# Fitting a nanobody to a Prevent-host-death protein

The site on this Prevent-host-death protein from Methyloceanibacter marginalis posed a problem of mixed chemistry. Its strands and helices offered aromatic and aliphatic surfaces interspersed with acids and bases, so a binder had to cover the greasy parts without leaving polar groups buried and unpaired. All structures and binding effects described here were computed, and none was measured.

Target sequence: MNAEPPFEIVGRQHGRPARLAIRCKDSHHWLCLTLREFESQMRFRQTLRDAVAYSDPPIPCPDALREPVSEEQWDAWFKKALGDFKEKEQSQ

Starting nanobody: QVQLQESGGGLVQAGGSLRLSCAVSGSISGIEVMGWYRQAPGKQREFVASIFGGVETSYRDSVKGRFTISRDNAKNTVYLQMNSLKPEDTAVYYCNANRRSPSRPYYFYSYWGQGTQVTVSS

This is the structural model for those sequences.
Amino acid sequence: MNAEPPFEIVGRQHGRPARLAIRCKDSHHWLCLTLREFESQMRFRQTLRDAVAYSDPPIPCPDALREPVSEEQWDAWFKKALGDFKEKEQSQ
Amino acid sequence: QVQLQESGGGLVQAGGSLRLSCAVSGSISGIEVMGWYRQAPGKQREFVASIFGGVETSYRDSVKGRFTISRDNAKNTVYLQMNSLKPEDTAVYYCNANRRSPSRPYYFYSYWGQGTQVTVSS
């Protein structure tokens, strides 16, 4: 199981609704979702795959997404990304 | 469109400091994420720092505690204060701006500056 997600939450804009800025690590593309959309997982998973598949200009597919990703792997990635982000917010 | 102009690069001795500036002009509505990236010869461009919503910052681990990103909304300018510089920080530094797209609301469109050279001598 690869604990390092191919994405990183780098910030949260306070507001209604609050929105996350999420960086795709290898391509440096940015995604924007509400916390609710990210935590539900389905919208984010689709948005991440669409960014890889349909970007203009095209971006390289991260190695971690070249094969089907198990539910356990998705859960590990979401927990890691949220955990890292919460630690960063507490130290800021 | 959006135009980015970096400045403040140069030659500095190890341990020294530089402050990079990036002036943002043009159609700046919807720009929510600004950042700095760098590229050394023969290497891939790498993330250095970002600022989201003017307040939320993130840093590459190797620069955390030494570099500070900030934004002056009145001047539409983003800064990178670089302290305790090391020869490993030598690179061309690029400013990056990211606009929310109305037609693709989950995505940003990225704009890049031309870069400014930072050289840290030992």

Numbering runs sequentially along each chain and follows no antibody scheme. In the starting model, the binder's Phe52 in CDR2 covered target Gly11, Arg12, Gln13 and Ala21, while Val33, Ser50 and Asn98 gathered around target Trp30. In CDR3, Tyr106 and Phe108 made backbone hydrogen bonds to target Cys32 and Trp30, respectively.

## E56Y and Y109K

E56Y in CDR2 and Y109K in CDR3 were predicted to favor binding strongly. The binder's Glu56 had touched only target Gly11, whereas tyrosine also reached Arg12 and Phe85 and hydrogen-bonded to Glu89, plausibly a better neighbor for that acid than another carboxylate. Binder Lys109 met target Tyr54, where Tyr109 had lacked a steady partner. Both changes were kept, their contributions unresolved.

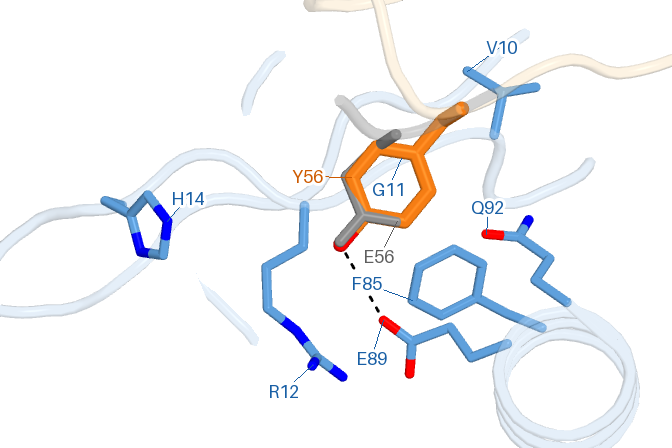
E56Y near target Gly11, Arg12, Phe85 and Glu89, with the old side chain gray, the new one orange and target residues blue. Throughout, dashed lines are the polar contacts of just the one model drawn; the discussion ignores those that don't recur across predictions.

## Y56F and Y107F

Y56F with Y107F left the modelled hold on the target much looser than in the best design so far. Without its hydroxyl, binder residue 56 lost the bond to target Glu89 and retained only Gly11. Binder Phe107 stayed on much the same surface, trading target Tyr54 for Thr47, so I suspected position 56 more.

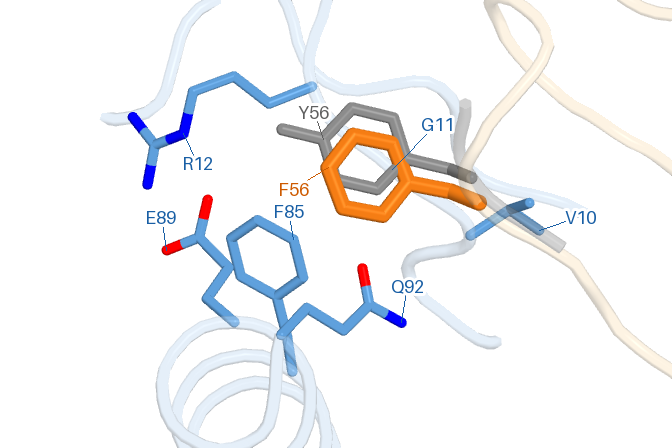
Y56F near target Gly11, Phe85 and Glu89.

## R104M and Y106W

The variant carrying R104M and Y106W in CDR3 was expected to bind about as tightly as the best design so far. Binder Met104 rested on target Tyr54 as arginine had. Trp106 preserved the backbone bond to target Cys32 while exchanging Arg19 for Thr47. The contacts seemed roughly equivalent, and neither change was adopted.

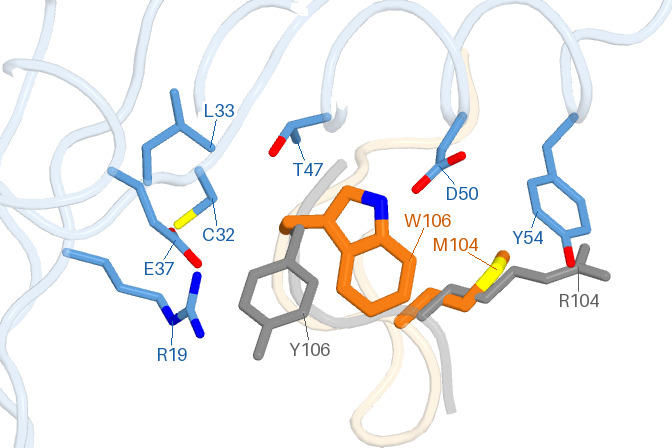
Y106W and R104M with target Arg19, Cys32, Thr47 and Tyr54.

## N98D and Y107V

Introducing N98D and Y107V into CDR3 lowered predicted binding. The binder's Asp98 lost asparagine's contact with target Trp30. Val107 touched target Tyr54 and Ser55 but gave up Leu31, Asp50 and Ala51, probably being too short to replace the ring. The pose also shifted, and the pair was dropped.

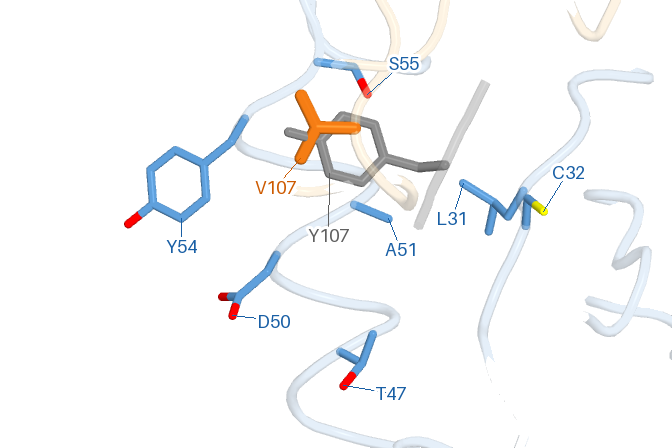
Y107V near target Leu31, Ala51, Tyr54 and Ser55.

## R99Q and F108E

Against the best design so far, R99Q and F108E in CDR3 gave a better predicted binder. Neither residue at 99 had a steady target contact. Binder Phe108 had lain across target Trp30, Leu31 and Cys32, but Glu108 instead made a backbone bond to target Asp56.

The loop had slipped register. Binder Pro105 now bonded to the backbone of target Cys32, Tyr107 took over Phe108's seat, and Tyr106 lay against target Leu31, Thr47, Asp50 and Ala51. That rearrangement may have mattered more than either new side chain. Both changes were carried forward.

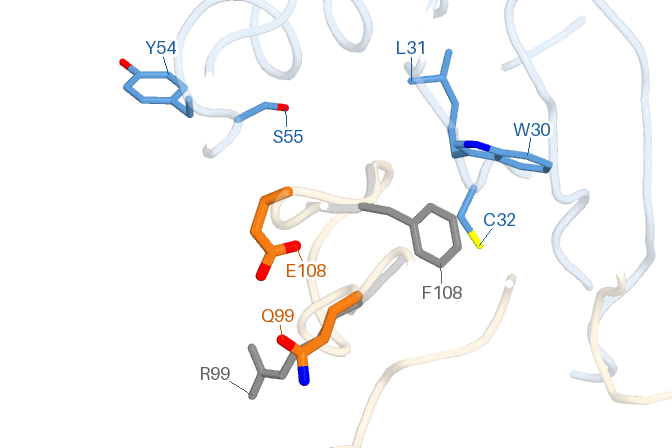
F108E and R99Q with target Trp30, Leu31, Cys32, Tyr54 and Ser55.

## N98M and P105L

N98M and P105L strongly disfavored binding in the model. Binder Met98 left target Trp30 and only grazed His29. Leu105 touched target Leu33 but lost proline's Cys32 backbone bond and Thr47 contact. The pose moved, perhaps because the strand pairing had loosened.

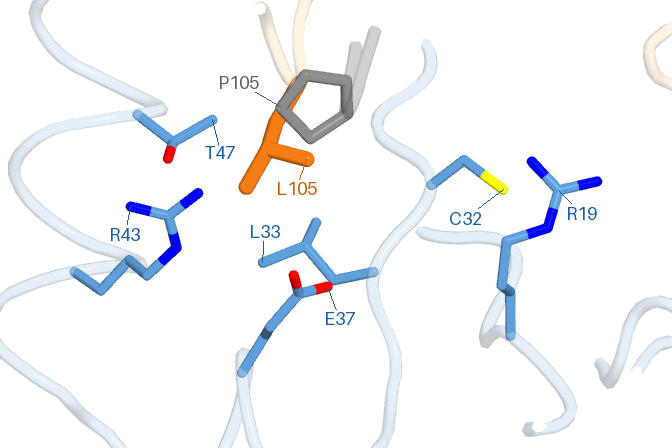
P105L near target Cys32, Leu33 and Thr47.

## T57Y and S110R

T57Y in CDR2 and S110R in CDR3 greatly loosened the predicted hold. The binder's Thr57 had made a backbone-mediated bond to target Lys88, and Ser110 a backbone bond to target Asp56. Both vanished in a shifted pose, with Tyr57 brushing target Trp30 and Arg110 merely resting against Asp56. The larger side chains may not have fitted the earlier arrangement.

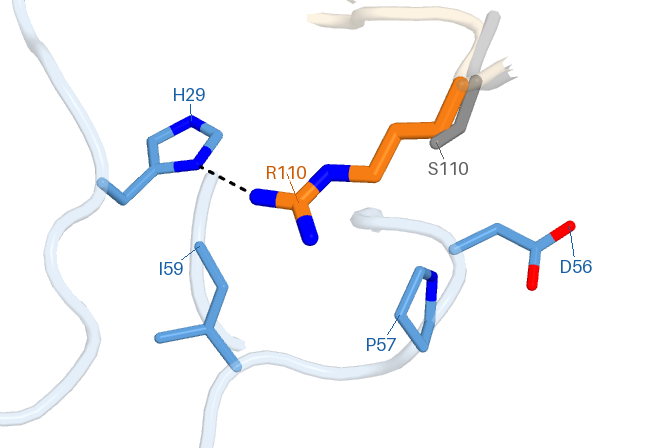
S110R near target His29, Asp56 and Pro57, with the old binder laid onto the new pose.

## R100G and Y107I

The R100G and Y107I variant was computed to bind far less tightly than the best design so far. Glycine removed a like charge near target Arg19, but also binder Arg100's hydrogen bond to target Gln13 and its contact with Cys32. Binder Ile107 moved from the target's Trp30 strand to Asp50 and Tyr54, and Pro105 lost its backbone bond. The register had apparently come undone.

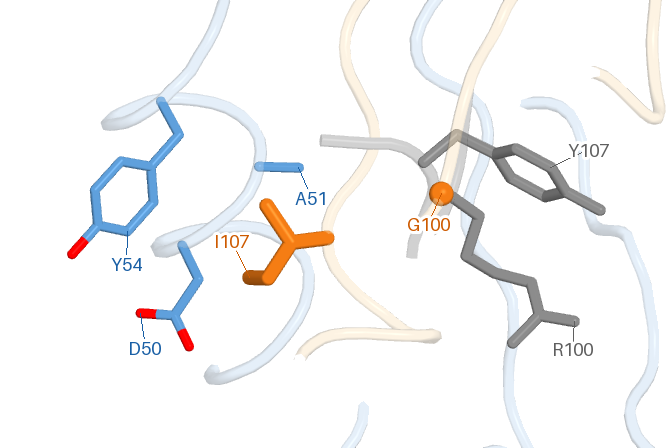
Y107I and R100G with target Asp50, Ala51 and Tyr54, the old binder laid onto the new pose.

## N98R and Y107S

Introducing N98R and Y107S sharply lowered expected binding. Binder Arg98 kept target Trp30 and added a hydrogen bond to the His28 backbone. Ser107, however, left the strand for target Tyr54, and Pro105 again released target Cys32. This was consistent with a ring at 107 helping to seat the loop.

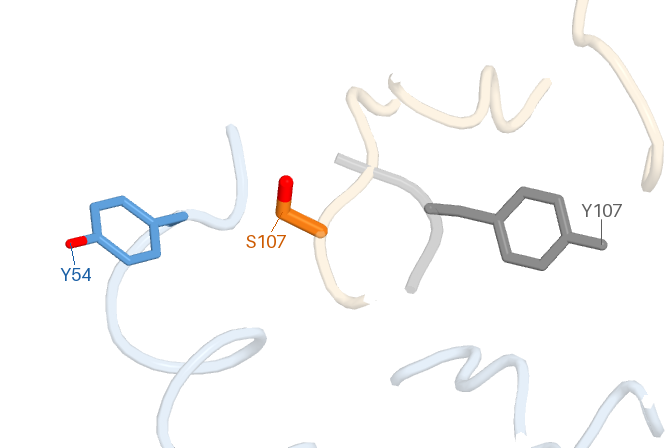
Y107S beside target Tyr54, with the old binder laid onto the new pose.

## Y106R and S110Q

Y106R and S110Q made a much poorer predicted binder than the best design so far. The binder's Arg106 found no steady partner on the largely helical patch that tyrosine had covered, despite the presence of target Asp50. Gln110 lost serine's backbone bond to target Asp56 and made only glancing contacts. The strand bonds from binder residues 105 and 107 also disappeared, suggesting that these contacts depended on one another.

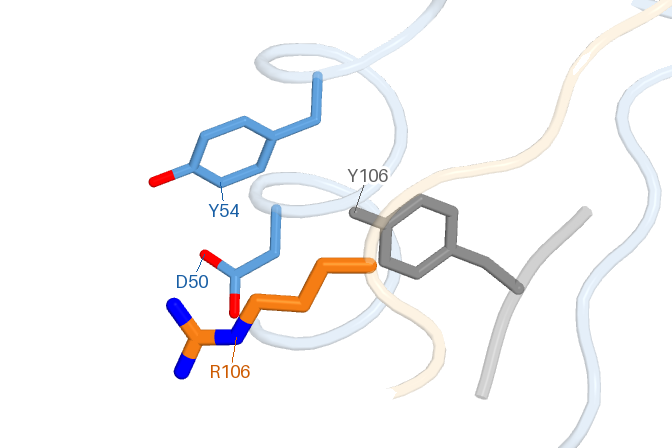
Y106R with target Asp50 and Tyr54, the old binder laid onto the new pose.

## P105W and K109Y

P105W and K109Y were predicted to disfavor binding heavily. Binder Trp105 kept the backbone bond to target Cys32 and exchanged Thr47 for Arg19, Leu33 and Glu37. Tyr109 leaned on target Asp56, which lysine had only skimmed. These contacts did not explain the loss, though proline's rigidity or lysine's charge might have mattered.

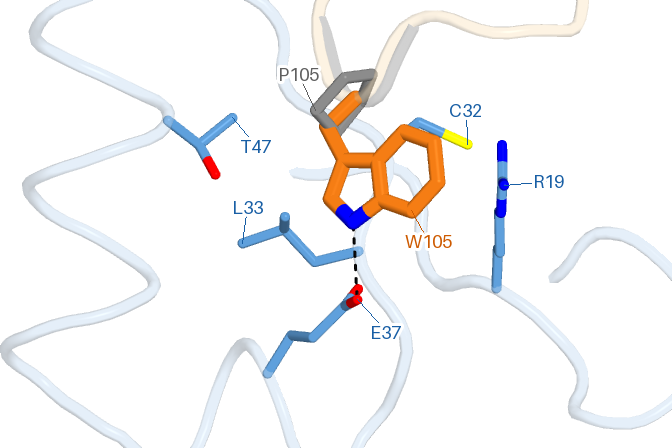
P105W near target Arg19, Cys32, Leu33 and Glu37.

## Y56A and R100D

Y56A and R100D left the computed hold much looser. Binder Asp100 gained a salt bridge to target Arg19 in place of arginine's Gln13 bond, but Ala56 gave up target Arg12, Phe85 and Glu89. Binder residues 108 and 110 also lost their backbone bonds to target Asp56. The new charge pair evidently could not compensate.

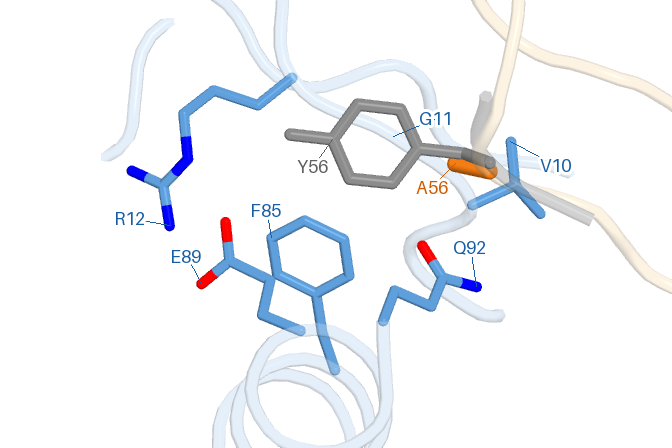
Y56A near target Val10, Gly11, Phe85 and Glu89.

## F52Y and E108Q

The F52Y and E108Q variant was predicted to bind far less tightly than the best design so far. Binder Tyr52 hydrogen-bonded to target Gln13, while Arg100 lost its own bond there. Gln108 left target Asp56 for Trp30, and the Cys32 backbone bond passed from binder Pro105 back to Tyr106. The loop seemed to have returned toward its earlier register.

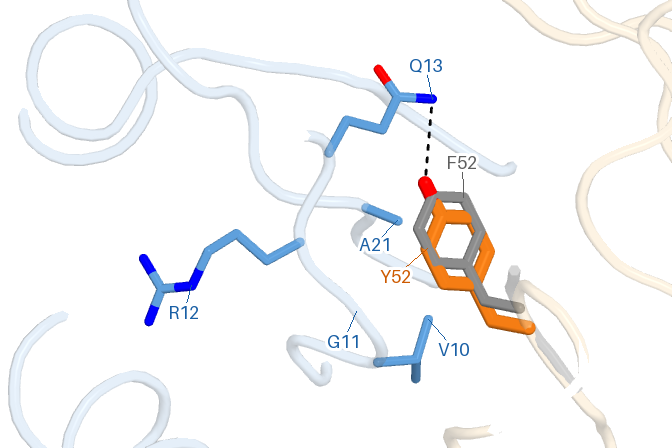
F52Y near target Gly11, Arg12, Gln13 and Ala21.

## Y56R and S110D

Introducing Y56R and S110D lowered predicted binding severely. The changes removed the binder's ring from target Phe85 and put an acid at a position that had adjoined target Asp56. The complex could not be placed reliably, however, so no structural explanation was secure.

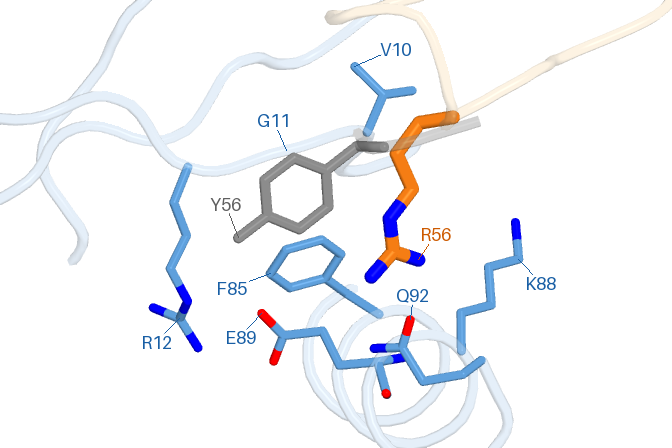
Y56R with target Gly11, Phe85, Lys88 and Glu89.

## V33F and Y56W

V33F in CDR1 with Y56W gave a poorer predicted binder than the best design so far. Binder Phe33 kept valine's contact with target Trp30 and added Val10 and Ala21. Trp56 covered target Gly11, Phe85, Glu89 and Gln92, but lost Arg12 and the hydrogen bond to Glu89. Crowding at 33 was possible, although the contacts did not settle the cause.

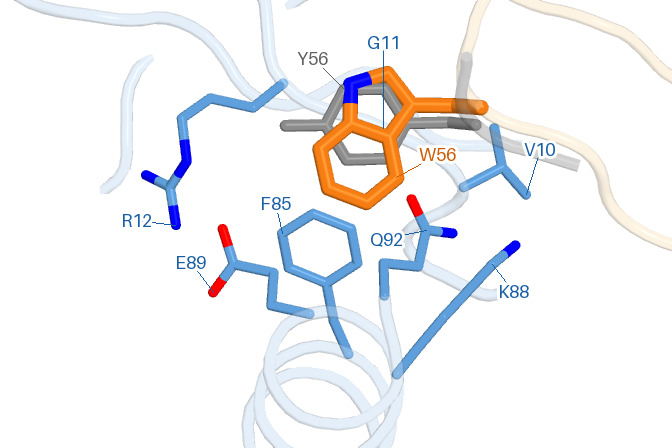
Y56W near target Gly11, Phe85, Glu89 and Gln92.

## Y56W and S58V

Y56W with S58V, both in CDR2, favored binding in the model. Binder Trp56 spread over target Val10, Gly11, Phe85, Glu89 and Gln92. Val58 traded serine's hydrogen bonds to target Glu8 and Lys88 for nonpolar contact with Val10, which plausibly suited the neighboring indole. Since tryptophan had fared differently alongside Phe33, I could credit only the combination. Both changes were kept.

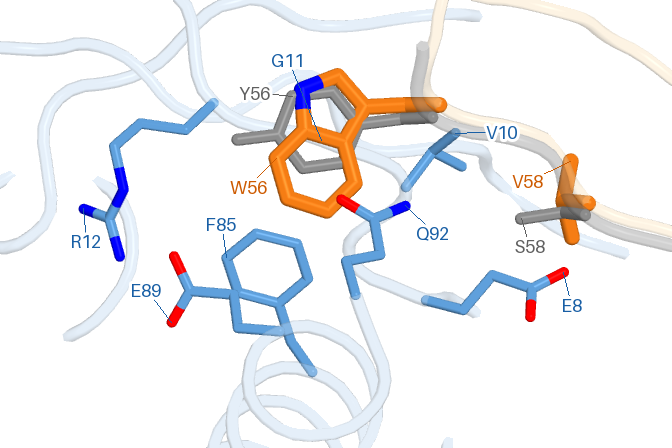
Y56W and S58V with target Glu8, Val10, Phe85, Glu89 and Gln92.

## S103H and P105S

S103H and P105S in CDR3 left the predicted hold far looser than in the best design so far. Binder His103 lost serine's faint contact with target Arg19. Ser105 kept the Cys32 backbone pairing and added hydrogen bonds to target Arg19 and Cys32, but lost Thr47. Losing proline's constraint on the loop may have outweighed those bonds.

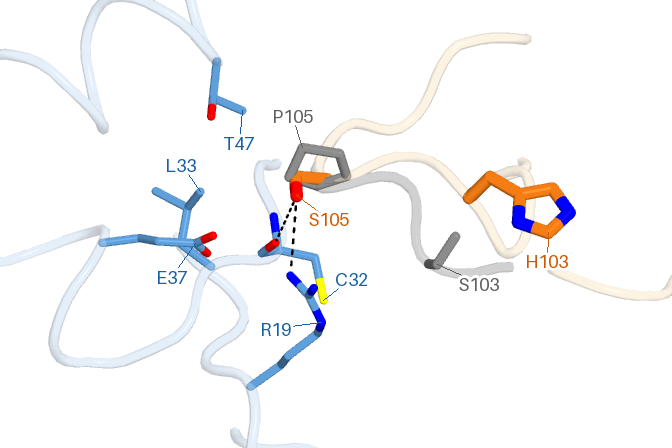
P105S and S103H with target Arg19, Cys32 and Thr47.

## What the predictions favored

The best design overall carried E56W, S58V, R99Q, F108E and Y109K. It was predicted to bind far better than the starting nanobody, with a confidently modelled interface.

Final sequence: QVQLQESGGGLVQAGGSLRLSCAVSGSISGIEVMGWYRQAPGKQREFVASIFGGVWTVYRDSVKGRFTISRDNAKNTVYLQMNSLKPEDTAVYYCNANQRSPSRPYYEKSYWGQGTQVTVSS

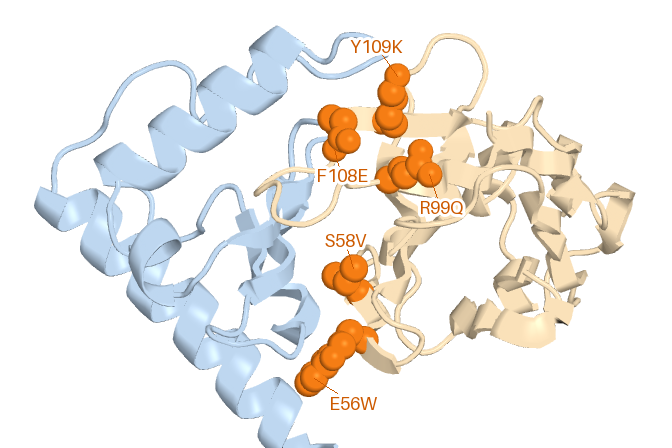
The final complex, with the target pale blue, the binder pale orange and side chains that differ from the start as orange spheres.

In CDR2, the predictions favored a large ring bearing a polar group at 56, tyrosine or tryptophan, spanning target Gly11, Phe85 and Glu89. Tryptophan did best with Val58 against target Val10. The binder's Phe52 covered the adjoining strand surface, Thr57 bonded to target Lys88, and compact Val33 rested on target Trp30.

In CDR3, they favored backbone pairing supported by rings: Pro105 at target Cys32 and Thr47, Tyr106 on the helix, and Tyr107 along target Trp30 to Cys32. Binder Glu108 and Ser110 held the backbone of target Asp56, with Lys109 forming a salt bridge to it, and Arg100 bonded to target Gln13.

The predictions argued against replacing Pro105, removing the ring at 106 or 107, or enlarging residues 57 and 110, although every change had been tested with a partner. New hydrogen bonds and salt bridges were no guarantee of improvement, particularly when aromatic contacts or the loop's register were lost.